How does a small protein grip a surface that is both greasy and charged? The site on YscG, a type 3 secretion chaperone from Yersinia enterocolitica, mixes leucines, isoleucines and aromatic rings with acidic and basic side chains. A binder has to cover the nonpolar patches without stranding polar groups away from water or a partner.

The target sequence: MKYKLNVLLAEIALIGTGNHCHEEANCIAEWLHLKGEEEAVQLIQLSSLMNRGDYASALQQGNKSTYPDLEPWLALCEYRLGLGNALESRLNRLATSQDPRIQTFVNGMKEQLKT

The starting design, a 76-residue helical minibinder: PSNKEILKDIIKFIKNAVSLFKKYLIYEKRGINSPLEILFYQFFIPEEDLEEEVDDEEDLELIEEFIELLEEEINQ

Backbone model:
């Protein structure tokens, strides 16, 4: 299978942030920044903050972004922070997405809120 | 010179983090191949569900091929 180098690096970096490799993931993000892959840089930075438990900084940084694919990450931050009104508003907006993966996320998150 | 320094650091990381590449391959086998799907698995799925046998010899070949691609990028 052929991989795009930067896509593979971004995915390894994301997995790394979930496995305590934050400095190494940041190194990959620096490379991706030089290559103009700014959405991937944002995802790695958000994932690193969230995996360190700093959901507030992740939410603040992500709200400054213009990348729609970050919305599920922000919803998760709002969930972890207990910001129920903000979370419900975001999930209702996301429920109109045509991306089946976002639809699955929204439905799963709404089920979590029932319990 | 800064691009080469960054790539050298990434190569060092990958050589020391074979387990992360193996986790990537497990995700790929399960069709978990997007950032959103990785997010879901990291925050909602127990880590023990990721235990799956992966061929170490094949994994090492893929890692070495990836490192060669990075080294080619350094030489441009």
């Amino acid at each position: 299978m052929k991989y795009k180098l930067n896509v593979l690096l971004a995915e390894i970096a994301l997995i790394g942030t979930g496995n305590h490799c934050h400095e190494e993931a940041n190194c990959i993000a620096e490379w991706l920044h030089l290559k103009g892959e700014e959405e991937a840089v944002q995802l790695i930075q958000l994932s690193s903050l969230m995996n360190r438990g700093d959901y507030a900084s992740a939410l603040q940084q992500g709200n400054k972004s213009t990348y729609p694919d970050l919305e599920p990450w922000l919803a998760l931050c709002e969930y972890r922070l207990g910001l129920g009104n903000a979370l419900e508003s975001r999930l209702n907006r996301l429920a109109t997405s045509q991306d089946p993966r976002i639809q699955t996320f929204v439905n799963g998150m709404k089920e979590q809120l029932k319990t | 010179p800064s691009n080469k320094e960054i790539l050298k650091d990434i190569i060092k990381f990958i050589k020391n983090a074979v387990s992360l590449f193996k986790k990537y391959l497990i995700y790929e086998k399960r069709g978990i191949n997007s950032p959103l799907e990785i997010l879901f698995y990291q925050f909602f799925i127990p880590e023990e569900d990721l235990e799956e046998e992966v061929d170490d010899e094949e994994d090492l070949e893929l890692i070495e091929e990836f490192i060669e691609l990075l080294e080619e990028e350094i030489n441009q």

All structures and binding effects here are computed, not measured. Each trial edits the parent sequence, meaning the best binder so far, and is judged against it.

Trial 1 pairs Y24F with F66L. Binder Y24, in helix 2, rests on target L8, E11 and I15, while F66, in helix 4, covers target L5, L8, L9 and I12. How is binding affected?

Prediction: Negatively, so the parent sequence stays. F24 keeps the same partners, but L66 only grazes target L5 and I12. Either the missing hydroxyl or leucine's particular fit could be responsible.

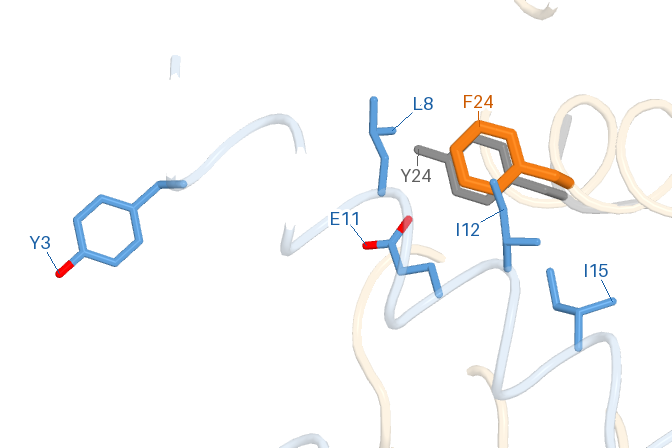
Y24F near target L8, E11 and I15, with the old side chain gray, the new one orange and target residues blue. Throughout, dashed lines are the polar contacts of just the one model drawn; the text counts only contacts that most of the models share.

Trial 2 combines E28K and L62F. Binder E28, in helix 2, brushes target Y3, and L62, in helix 4, has no lasting contact. Is this variant the better binder?

Prediction: No, it is comparable, and neither edit is kept. K28 forms a salt bridge with target E11, and F62 meets target M1 and L8. Losses along binder helix 3, including a hydrogen bond from Q42, may offset these gains.

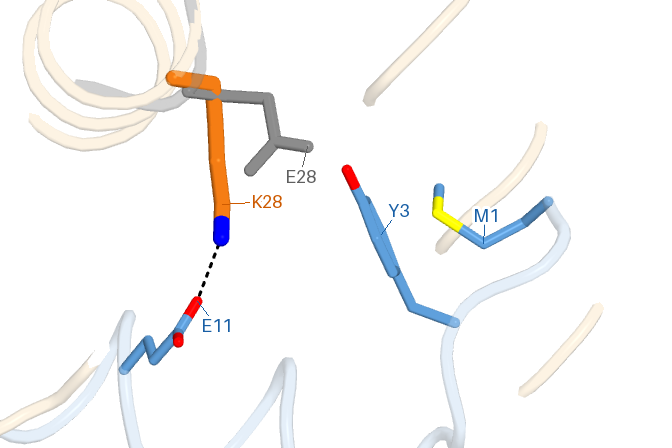
E28K beside target M1, Y3 and E11.

Trial 3 introduces E73L in helix 4, where the glutamate leans on target W31 and forms a salt bridge with target K35. Does binding drop?

Prediction: No, it stays level, and the parent sequence stands. Leucine gives up the salt bridge but still touches W31, suggesting that this charge pair is dispensable.

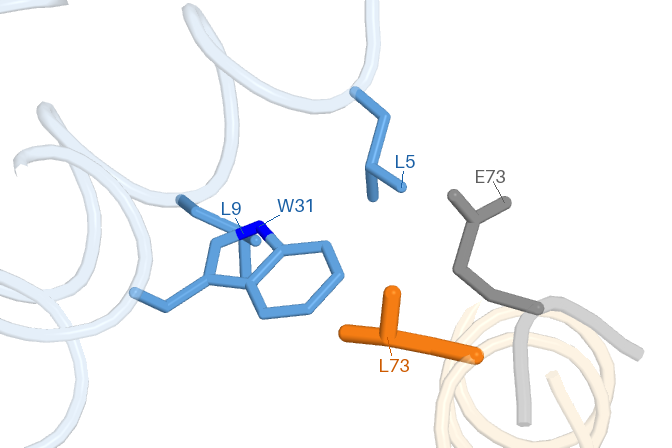
E73L near target L5, L9 and W31, with the old binder laid onto the new pose.

Trial 4 makes A17S and L20V. Binder A17 sits in a loop without a steady partner, and L20, in helix 2, lies against target G16, N19 and C21. Will the binder engage more strongly?

Prediction: Yes, and both edits join the parent sequence. V20 contacts target I15, G16 and N19, while S17 skims target C21. Compact valine may sit more comfortably here, though the serine could also contribute.

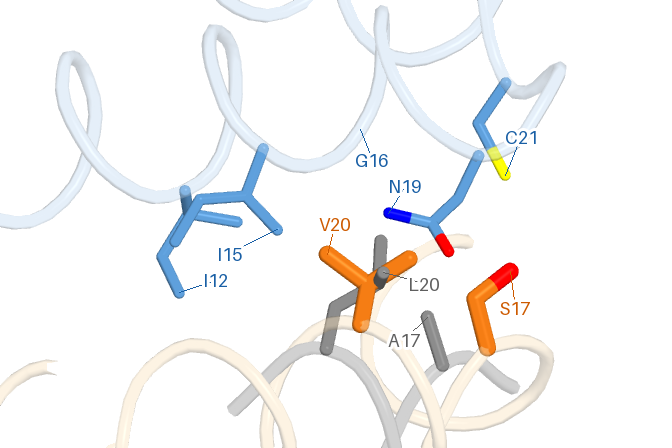
L20V and A17S around target I15, G16, N19 and C21.

Trial 5 brings N3K, E28K and F66V. Binder N3, in helix 1, touches target W31, E28 lies near the likewise negative target E11, and F66 covers target L5, L8 and L9. What happens to engagement?

Prediction: Much stronger engagement, and all three edits carry forward. K28 turns repulsion into a salt bridge with E11, V66 rests on L8, and K3 grazes target L34. The charge reversal looks helpful, but it brought no net gain in trial 2, so it cannot simply take the credit.

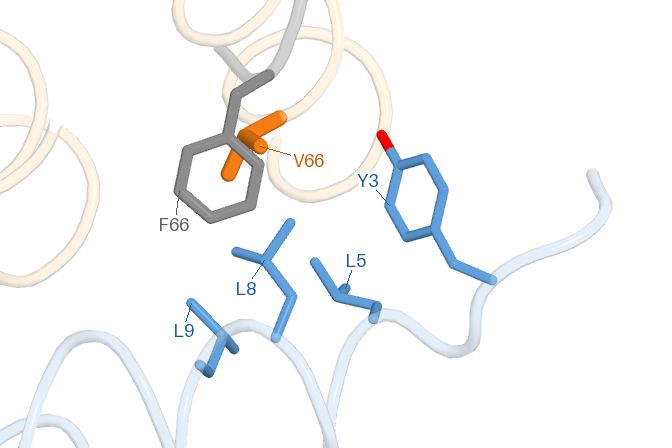
F66V among target Y3, L5, L8 and L9.

Trial 6 tries F40E in helix 3 and E51I in a loop. Neither original residue contacts the target consistently. How does binding respond?

Prediction: It hardly changes, and the edits are left behind. E40 reaches target F105, while I51 still has no partner. Both positions seem peripheral.

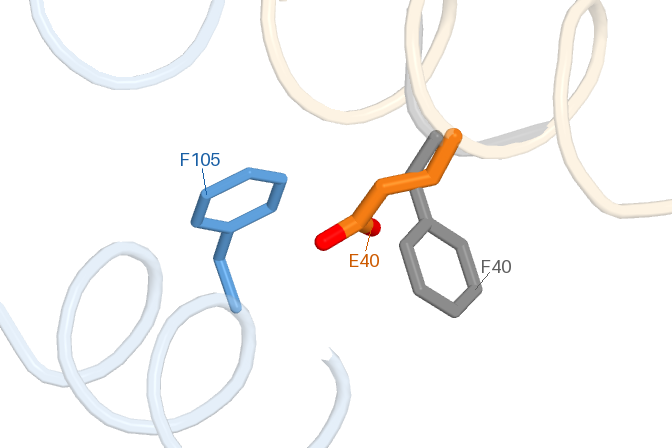
F40E next to target F105.

Trial 7 couples I6K with S34Y. Binder I6, in helix 1, sits against target E30 and W31, and loop residue S34 touches target R101. Does this make a better binder?

Prediction: No, a far worse one, which is discarded. K6 gains a salt bridge with E30 but leaves W31. Y34 stays on R101, yet binder L36 loses target R101 and I102. Disrupted nonpolar packing at either spot could outweigh the new charge pair.

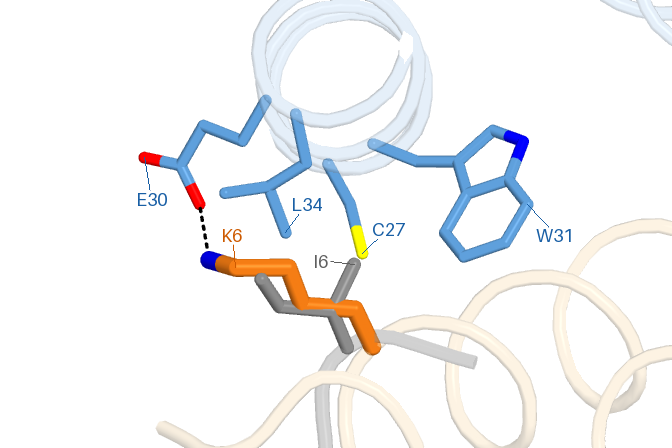
I6K near target E30, W31 and L34.

Trial 8 is Q42N alone. This helix 3 glutamine hydrogen bonds to the backbone of target L14. Does binding fall?

Prediction: Probably, so glutamine stays. N42 keeps the bond, but binder P35 loses its contact with L14. An amide one carbon shorter may force the helix to shift to reach its partner.

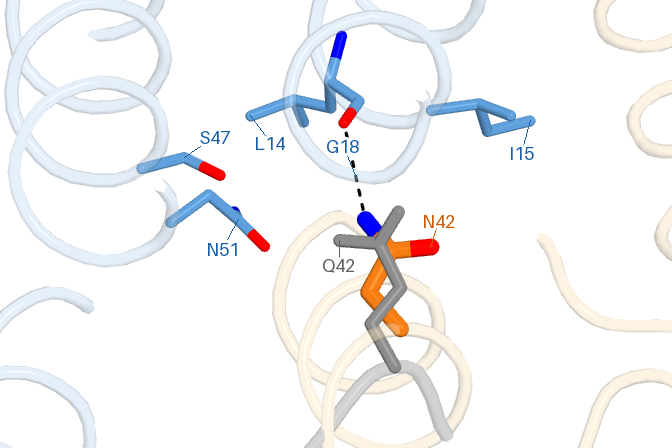
Q42N beside target L14, G18 and N51.

Trial 9 makes S34H, at the loop serine that touches target R101. Will it let the binder hold on more strongly?

Prediction: Yes, slightly, and H34 enters the parent sequence. Histidine also lies against R101. Its ring might offer arginine a broader surface, but tyrosine has a ring too, and the contacts do not clearly explain the gain.

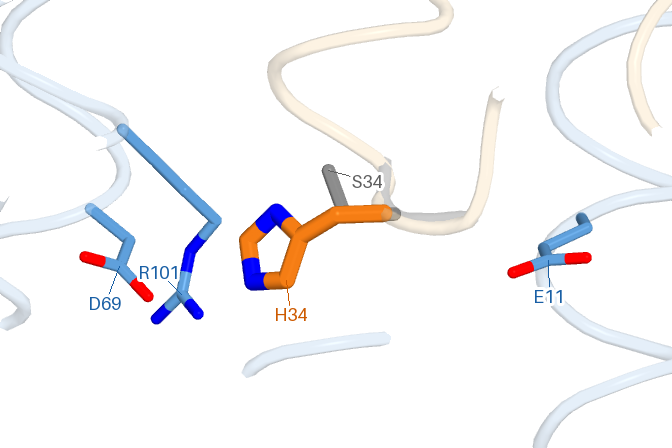
S34H with target E11, D69 and R101.

Trial 10 combines D9K with the reversal H34S. Binder D9, in helix 1, touches target C27, and H34 touches target R101. What follows for engagement?

Prediction: Probably no change, so the parent sequence remains. K9 keeps the C27 contact, while S34 only brushes target E11 and R101. That fits a small role for histidine, though D9K could be masking a loss.

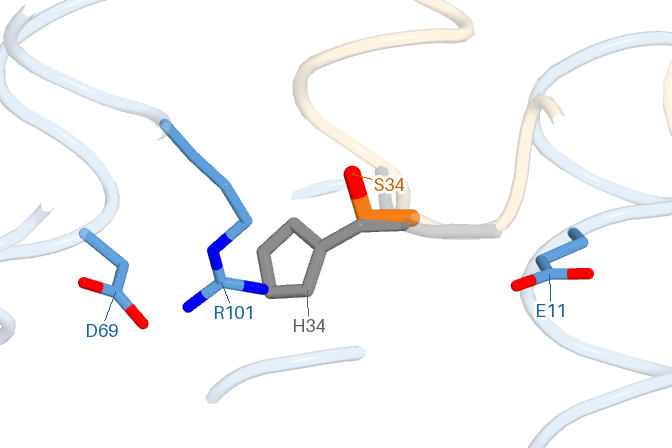
H34S with target E11, D69 and R101.

Trial 11 groups F40E, Q42N and L69M. Binder F40 grazes target F105 and G108, Q42 bonds to the target L14 backbone, and L69, in helix 4, meets target L5. How is binding affected?

Prediction: Negatively, though only slightly, and nothing is kept. E40 rests on F105, N42 retains the bond, and M69 adds target M1. Given trial 8, the shorter amide is a plausible cause.

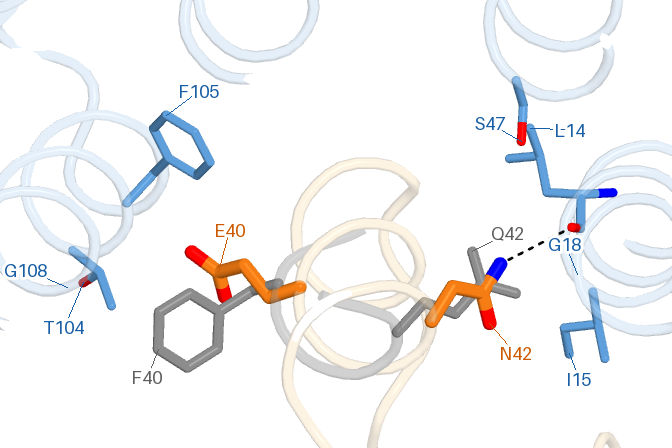
Q42N and F40E near target L14, F105 and G108.

Trial 12 makes I10L in helix 1, where isoleucine nestles among target C27, I28 and W31. Is the leucine variant the better binder?

Prediction: No, it is comparable, and I10 stays. Leucine reaches the same residues, so this patch appears to accept either branching pattern in a nonpolar side chain of this size.

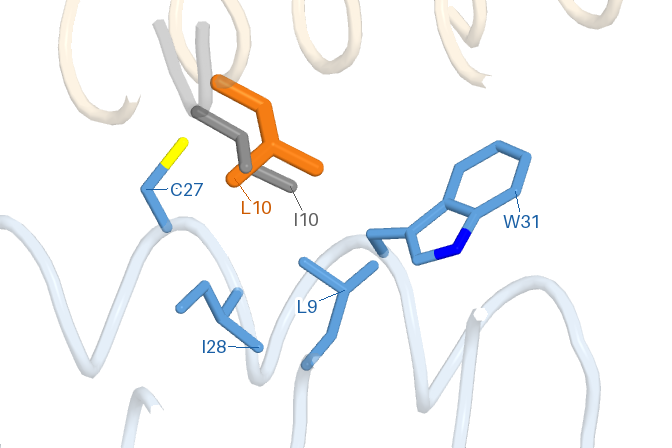
I10L against target C27, I28 and W31.

Trial 13 restores two starting residues through K3N and H34S. In the parent sequence, K3 now lies on target W31 and H34 on target R101. Does binding drop?

Prediction: Yes, steeply, and both reversals are rejected. N3 only skims target W31 and L34, and S34 has no steady partner. Since swapping serine and histidine mattered little earlier, losing lysine is the likelier cause. Its long chain and positive tip can both suit a tryptophan ring.

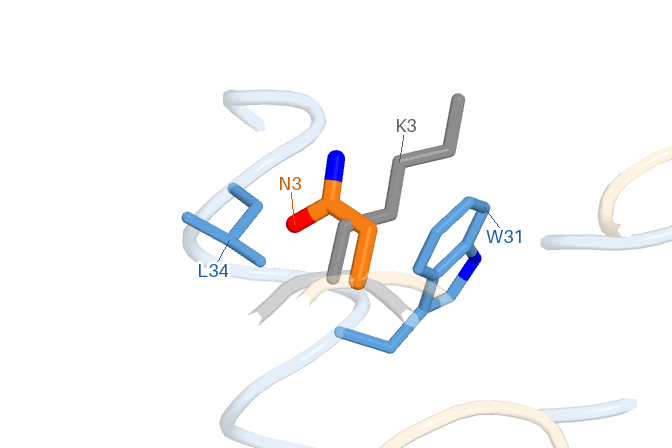
K3N beside target W31 and L34.

Trial 14 tests Q42V, replacing the amide that bonds to the target L14 backbone. Will the binder engage more strongly?

Prediction: No, less strongly, so Q42 remains. Valine makes only glancing contact with target L14, I15, G18 and N51. Its side chain cannot hydrogen bond, which likely accounts for the loss.

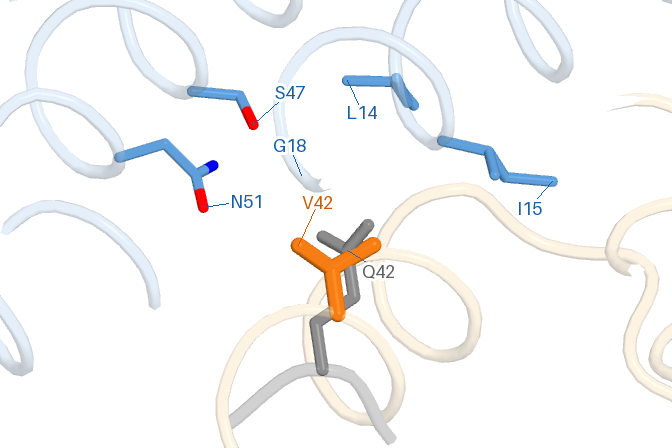
Q42V among target L14, I15, G18 and N51.

Trial 15 makes K3Y, exchanging the lysine on target W31 for an aromatic residue. What is the consequence for engagement?

Prediction: Weaker engagement, and lysine stays. Tyrosine still lies against W31, so contact alone seems insufficient. Lysine's charge or flexibility may be what both tyrosine and asparagine lack.

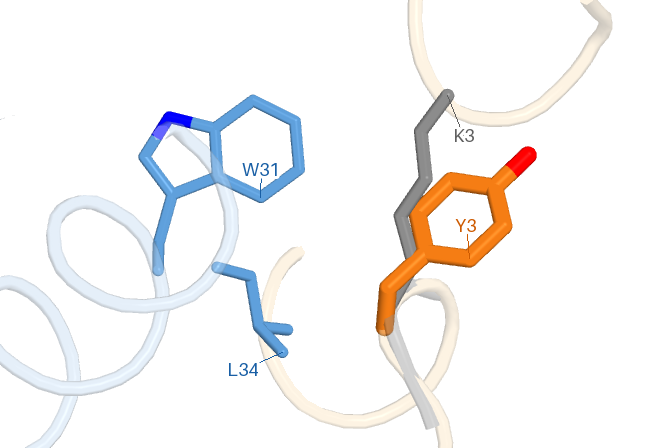
K3Y beside target W31 and L34.

Trial 16 joins P1R and F43D. The binder's terminal P1 brushes target E30, while F43, in helix 3, presses on target L76. Is this variant the better binder?

Prediction: No, it is worse, and is set aside. R1 forms a salt bridge with E30, and D43 stays by L76 while gaining a backbone hydrogen bond with target R80. Putting a carboxylate on a greasy patch may cost more than these polar links return.

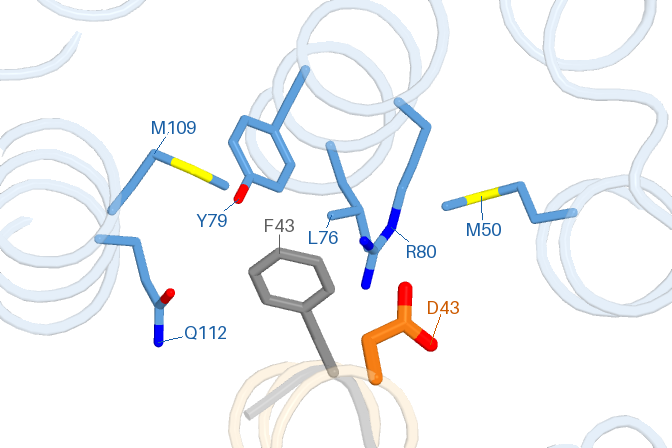
F43D near target M50, L76 and R80.

Trial 17 pairs F21M with E53N. Binder F21, in helix 2, touches target I12, and loop residue E53 has no regular contact. How does binding respond?

Prediction: Positively, and both edits are kept. M21 still meets I12, and N53 remains unpartnered. Elsewhere, binder E65 gains a salt bridge with target K4, L70 reaches target L9, and Q76 hydrogen bonds to target K2. Flexible methionine may let the helices settle differently, though removing a negative charge could also help.

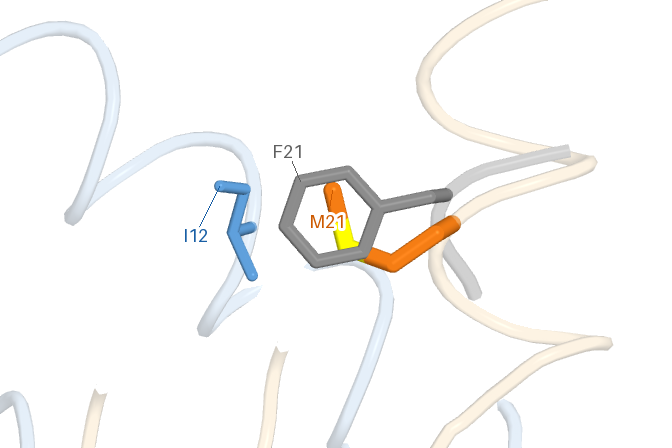
F21M against target I12.

This variant is the best overall, with a confidently modelled interface and far better predicted binding than the start. It carries N3K, A17S, L20V, F21M, E28K, S34H, E53N and F66V.

Its sequence: PSKKEILKDIIKFIKNSVSVMKKYLIYKKRGINHPLEILFYQFFIPEEDLEENVDDEEDLELIEEVIELLEEEINQ

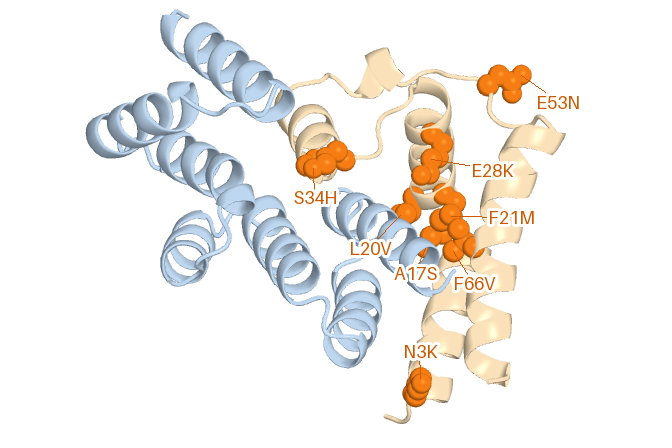
The final complex, with the target pale blue, the binder pale orange and side chains that differ from the start as orange spheres.

So what does YscG want from a binder? The predictions favor broad nonpolar coverage. Binder I6, L7 and I10 gather around target W31, with leucine also tolerated at position 10. Binder F13, V20, M21, Y24 and Y27 cover the stretch around target I12 and I15. Binder L36, L39, F43 and F44 spread over the patch containing target P72, L76 and F105, while V66, L69 and L70 meet target L5, L8 and L9. Smaller or more flexible side chains at binder positions 20, 21 and 66 accompany predicted gains, although none is tested alone.

Among polar binder residues, the predictions favor lysine at 3 beside target W31 and glutamine at 42 reaching the target L14 backbone. Histidine at 34 adds a little, and lysine at 28 complements target E11, though its separate benefit is unproven. They disfavor replacing K3 with asparagine or tyrosine, shortening Q42 or removing its amide, and, judging from paired edits, placing charges at 6 or 43. In these models, an extra salt bridge is a poor trade for established nonpolar packing.